Client: My target is a rubrerythrin family protein from Bacillota: MLSGGVKMFTDFNKFIMDLQTAINGESEAIEFYNKLLEIAPCEEARDFIRHIRDDEMKHYRMFTQLYISLCGRPPVVMEPQVRVTEFCRDVKKAVKDELEAAELYRSMLLSTTNMRIRDIMFETMTDEMEHATRLTFIYSMSDCHEPECETGTN

My starting minibinder is: MEELYERLFDDFEEFLEENRGNSEARVLIVKRAKRMVRLFLFRAYFIYLFRLSKASSPEEREEVKREYLEELESIGRRFSRLFERLRS

Predicted structure:
Amino acid sequence: MLSGGVKMFTDFNKFIMDLQTAINGESEAIEFYNKLLEIAPCEEARDFIRHIRDDEMKHYRMFTQLYISLCGRPPVVMEPQVRVTEFCRDVKKAVKDELEAAELYRSMLLSTTNMRIRDIMFETMTDEMEHATRLTFIYSMSDCHEPECETGTN
Amino acid sequence: MEELYERLFDDFEEFLEENRGNSEARVLIVKRAKRMVRLFLFRAYFIYLFRLSKASSPEEREEVKREYLEELESIGRRFSRLFERLRS
Repeated sequence: MLSGGVKMFTDFNKFIMDLQTAINGESEAIEFYNKLLEIAPCEEARDFIRHIRDDEMKHYRMFTQLYISLCGRPPVVMEPQVRVTEFCRDVKKAVKDELEAAELYRSMLLSTTNMRIRDIMFETMTDEMEHATRLTFIYSMSDCHEPECETGTN
Repeated sequence: MEELYERLFDDFEEFLEENRGNSEARVLIVKRAKRMVRLFLFRAYFIYLFRLSKASSPEEREEVKREYLEELESIGRRFSRLFERLRS
């Protein structure tokens, strides 16, 4: 697809930049969840986190394939440098990151009339929203009680 | 998160309206509708589980269950109204 104009995309260059951002974020998410699994407190939490990680691997493949189809070359993806050290804080961060990803994917969905690309963005957006829900539940289950914005008042 | 769910619903309404009578979009419309319903039910269920875990009395547990069933009914009404609008 070489048309970057109004016919398919509101702004083709922006879509490609957003798609690159999405690919980098998915690569980082996969590494993040692999490390989060190492410190998860119970099997129920690990099951949820595996499900989320497997979805992120699916998203990474979908976005990479899309990038190649639009640009004719693979994206450049740097090795992620992700640190996971405290389960409750890092799960809370993950909720925020999943919601930000959902917002990005929604904006990408709304920026194109290509029905197959809209299908991809809808699926991945709604996956991220489910991930945020799962992570919020894990946070509640894990007896987490010191939100960062309320430090010192426990 | 609540705001994103409402925007998702509004976006879906627009998608359905844009594709009234578009047979090529029908498979996608059904796929999105199923996924939307699943998403809203999924959130309702996990909110229910969380609130149930905080209930300390039989009366509180009954209230949590009642609120959950009301949310399920509300979800059903929202999607039913949406599809009825498109038949007209």

Where does it sit?

Consultant: Two binder helices lie across the target's helices. Target F122, M125, M129 and F137 form a hydrophobic strip, bordered by charged residues including E103, R106, R118, D119 and E130. All structures and binding effects here are computed, and would need experiments to confirm them.

Client: What about mutating the binder's F to Y at position 15 and K to R at position 31?

Consultant: Predicted binding is about the same, so the start remains the running best. The ring at 15 moves from target M115 to R118, and arginine preserves lysine's salt bridge to target D119.

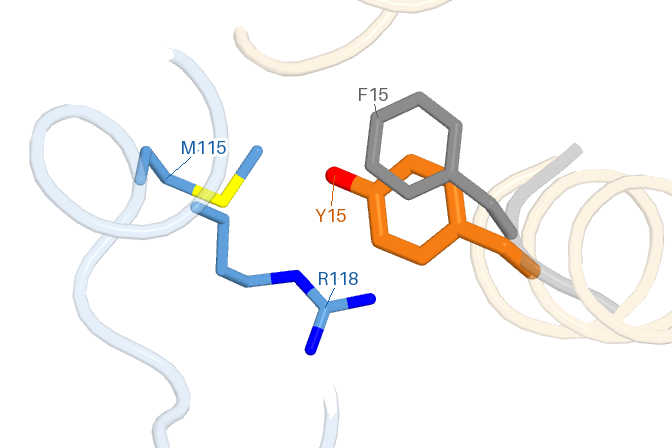
F to Y at position 15 near target M115 and R118, with the old side chain gray, the new orange and target residues blue. In every panel, a dashed line is a polar contact in that particular model; a bond that most other predictions lack is treated as absent in the text.

Client: And R to Q at position 7 with F to V at position 50?

Consultant: This mutant is predicted to bind more tightly and becomes the running best. Glutamine gives up a salt bridge to target E103, but rests against target R106 without a like charge, plausibly easing repulsion. The smaller valine touches target F137 as well as S140. Either mutation could be responsible.

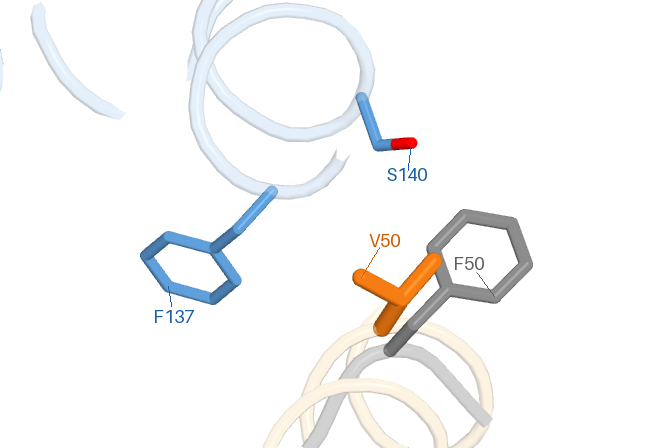
F to V at position 50, with target F137 and S140.

Client: Q to E at position 7, R to L at position 35 and R to Q at position 38?

Consultant: These are expected to hurt badly. No reliable pose emerges, so the new contacts are unknown. Binder R35 and R38 form salt bridges with target D127 and E130, and neutral replacements probably suit that acidic patch poorly.

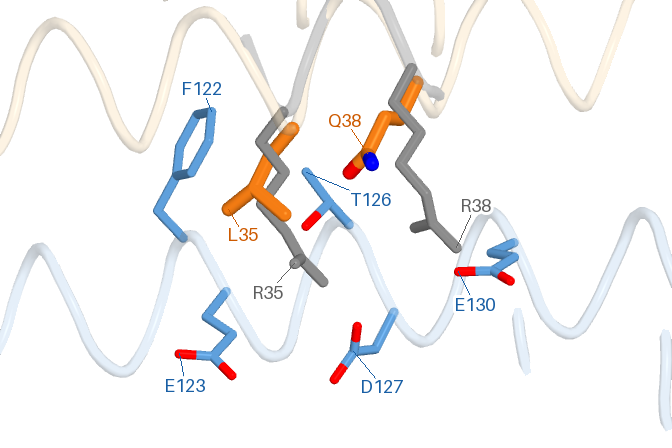
R to L at position 35 and R to Q at position 38, with target D127 and E130.

Client: What about R to H at both positions 35 and 38?

Consultant: That is computed to be unfavorable. H35 keeps target F122 but loses E123, T126 and D127, while H38 holds target E130 by a hydrogen bond instead of a salt bridge. Shorter, mostly neutral histidine seems a poor substitute here.

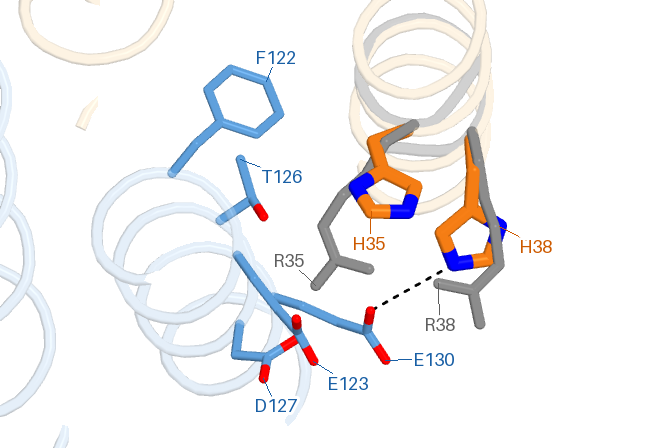
R to H at positions 35 and 38, with target F122, D127 and E130.

Client: L to F at position 8, R to W at position 35 and L to F at position 39?

Consultant: The mutant is predicted to bind far more weakly. In the running best, both leucines lie against target M129. Now the binder sits differently, and none of the new rings keeps a steady contact, suggesting too much bulk for the interface's center.

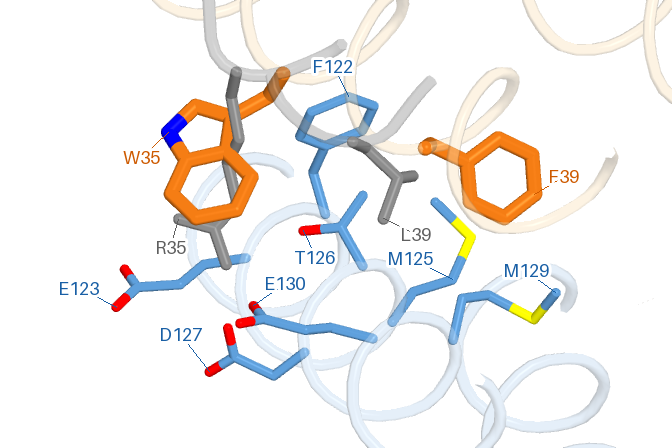
R to W at position 35 and L to F at position 39, with target F122, T126 and M129.

Client: Q to M at position 7 and L to Y at position 39?

Consultant: The pair is computed to be strongly unfavorable, with no dependable pose. Binder L39 normally nestles among target T126, M129 and E130, where tyrosine may not fit, though methionine could contribute too.

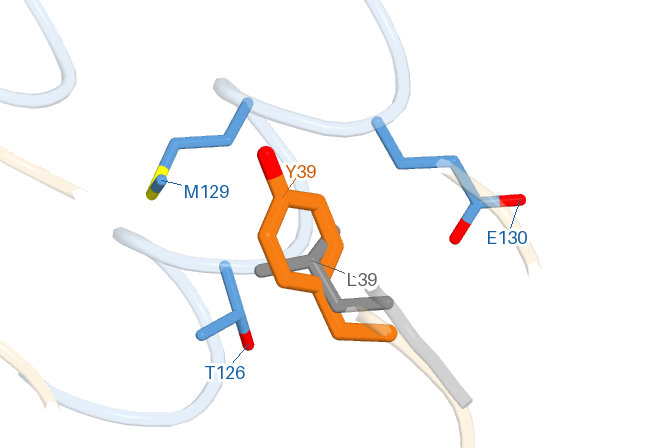
L to Y at position 39, with target T126, M129 and E130.

Client: How about D to N at position 11 and F to E at position 46?

Consultant: Much weaker binding is predicted, and the binder cannot be placed confidently. Asparagine lacks the charge for D11's salt bridge to target R106. Binder F46 covers target F48, T133 and F137, a largely nonpolar surface where glutamate is probably costly to bury.

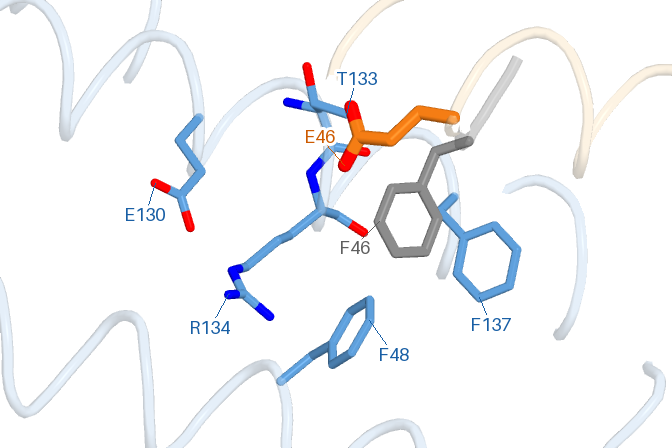
F to E at position 46, overlaid on the earlier pose, with target F48, T133 and F137.

Client: Q to E at position 7 and V to Q at position 50?

Consultant: Together they are expected to hurt greatly. E7 gains a salt bridge to target R106, but Q50 loses target F137, keeping only S140, and binder D11 leaves target L110. The lost packing may outweigh the new charge pair.

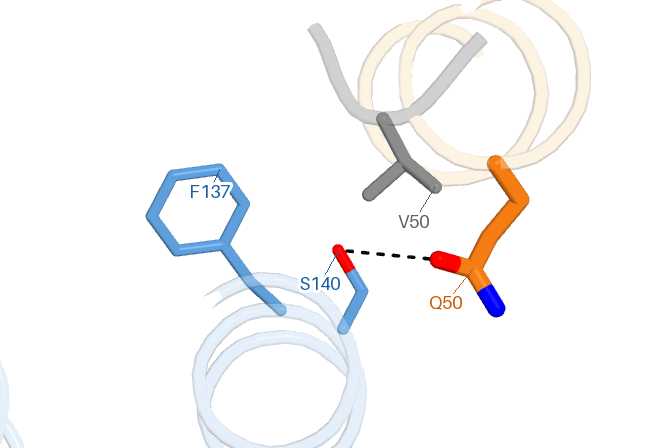
V to Q at position 50, with target F137 and S140.

Client: What do F to Y at position 15 and K to R at position 31 do on the current running best?

Consultant: Here they are expected to help, and both carry forward. Again, Y15 trades target M115 for R118, and R31 keeps the bridge to target D119. Binder L4 also gains target M125. The mutated residues' contacts don't explain the different outcome, so the surrounding sequence apparently matters.

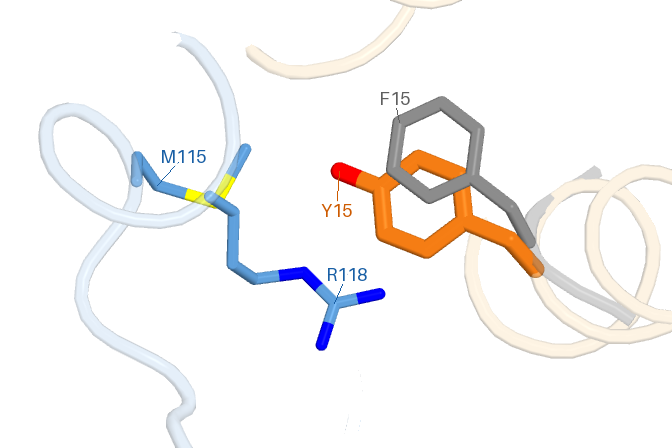
F to Y at position 15, with target M115 and R118.

Client: L to H at position 4 and R to E at position 32?

Consultant: This mutant is computed to be highly unfavorable. Binder L4 lies on target M125 and M129, and binder R32 on target F122, near R118. Reversing the charge beside that arginine looks attractive, but without a trustworthy pose the cause stays unclear.

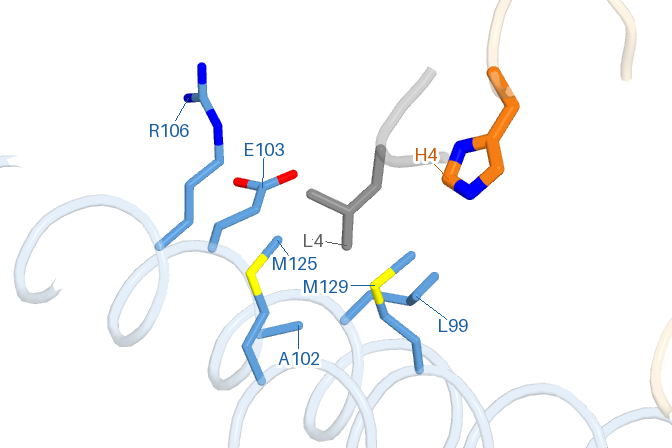
L to H at position 4, overlaid on the earlier pose, with target M125 and M129.

Client: Q to N at position 7 and M to L at position 36?

Consultant: It is predicted to bind more weakly. N7 still meets target R106, and L36 target F122. However, binder L4 loses target M125 and binder L8 loses target F122, so these conservative mutations may loosen the first helix's packing.

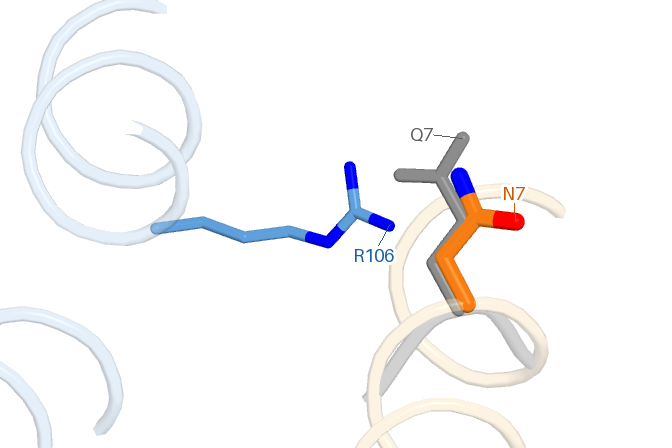
Q to N at position 7, with target R106.

Client: R to E at position 35 and F to Y at position 42?

Consultant: Those are expected to hurt severely. The pose shifts, and E35 only grazes target F122, losing arginine's bonds to target E123, T126 and D127, plausibly through charge repulsion. Y42 keeps target E130 but loses T133 and R134.

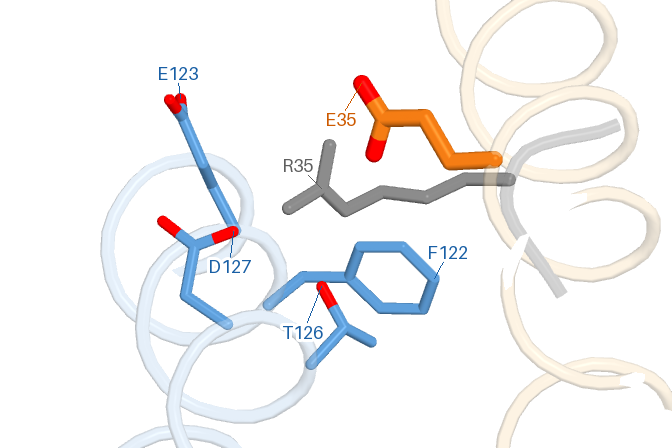
R to E at position 35, with target F122, E123, T126 and D127.

Client: L to S at position 28, L to I at position 39 and V to T at position 50?

Consultant: Far weaker binding is predicted, with no reliable pose. Serine and threonine bring hydroxyls to positions that touch target M115 and F137, while isoleucine branches differently beside target M129. Any of these might spoil the packing.

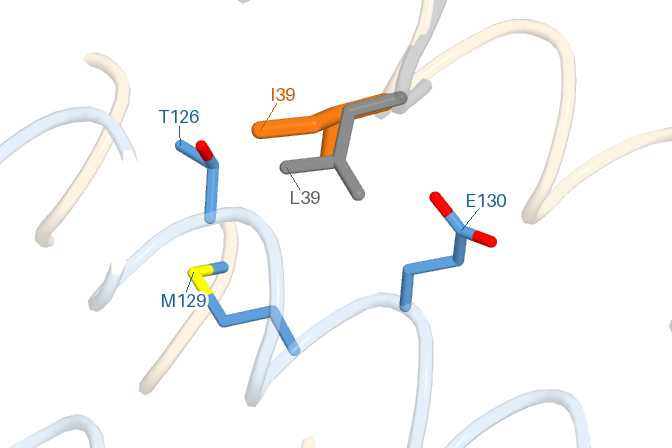
L to I at position 39, overlaid on the earlier pose, with target T126, M129 and E130.

Client: R to N at positions 32 and 43, with L to R at position 49?

Consultant: This mutant is predicted to bind more tightly and becomes the running best. N32 keeps target F122 without placing a positive charge near target R118. N43 hydrogen-bonds to target T133, which arginine only brushed, and R49 retains leucine's contact with target F137. Binder R35 trades its earlier polar bonds for a salt bridge to target E123. Less repulsion and the new hydrogen bond may both contribute.

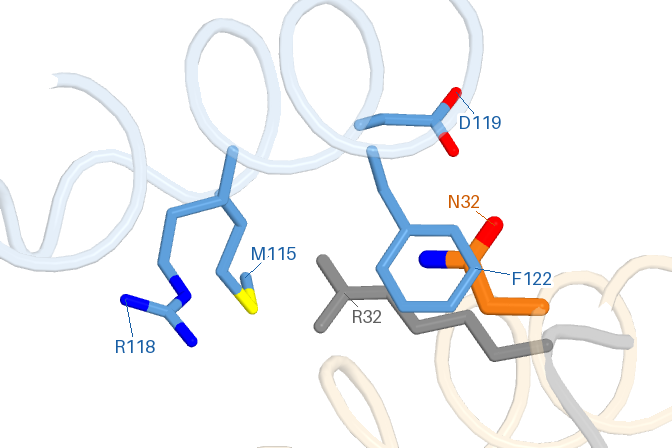
R to N at position 32, with target R118 and F122.

Client: L to H at position 4 and F to H at position 12?

Consultant: The computed effect is about neutral, so the running best stands. H4 leaves target M125 and M129 for L99 and a hydrogen bond to E103, while H12 keeps target F122. Histidine's tolerance at 4 hints that glutamate at 32 was the earlier problem, although the backgrounds differ.

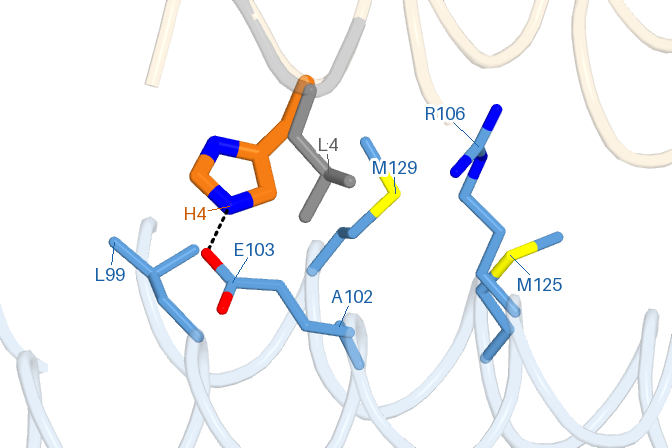
L to H at position 4, with target L99, E103, M125 and M129.

Client: Which design is best overall?

Consultant: This one, predicted to bind far more tightly than the start: MEELYEQLFDDFEEYLEENRGNSEARVLIVRNAKRMVRLFLFNAYFIYRVRLSKASSPEEREEVKREYLEELESIGRRFSRLFERLRS

It carries forward Q7, Y15, R31, N32, N43, R49 and V50, and its modelled interface is confident.

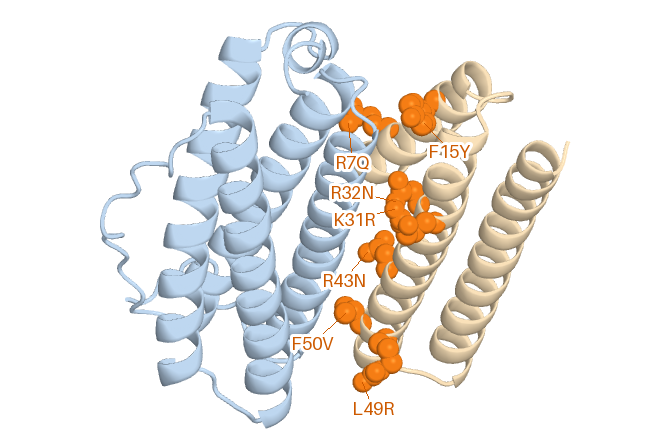
The final complex, with the target pale blue, the binder pale orange and side chains that differ from the start as orange spheres.

Client: So what does this target want from a binder?

Consultant: The predictions favor snug hydrophobic side chains at binder positions 8, 36 and 39, over target F122, T126 and M129, and phenylalanines at 42 and 46, toward target T133 and F137. Around that core they favor complementary charges: binder D11 for target R106, and binder R31, R35 and R38 along the acidic edge. Neutral amides suit 7 and 32, beside target arginines, and 43, beside target T133.

Because mutations came in groups, individual causes are inferred. Still, the predictions argue against replacing binder R35, enlarging or reshaping L39, or putting polar side chains at 46 and 50.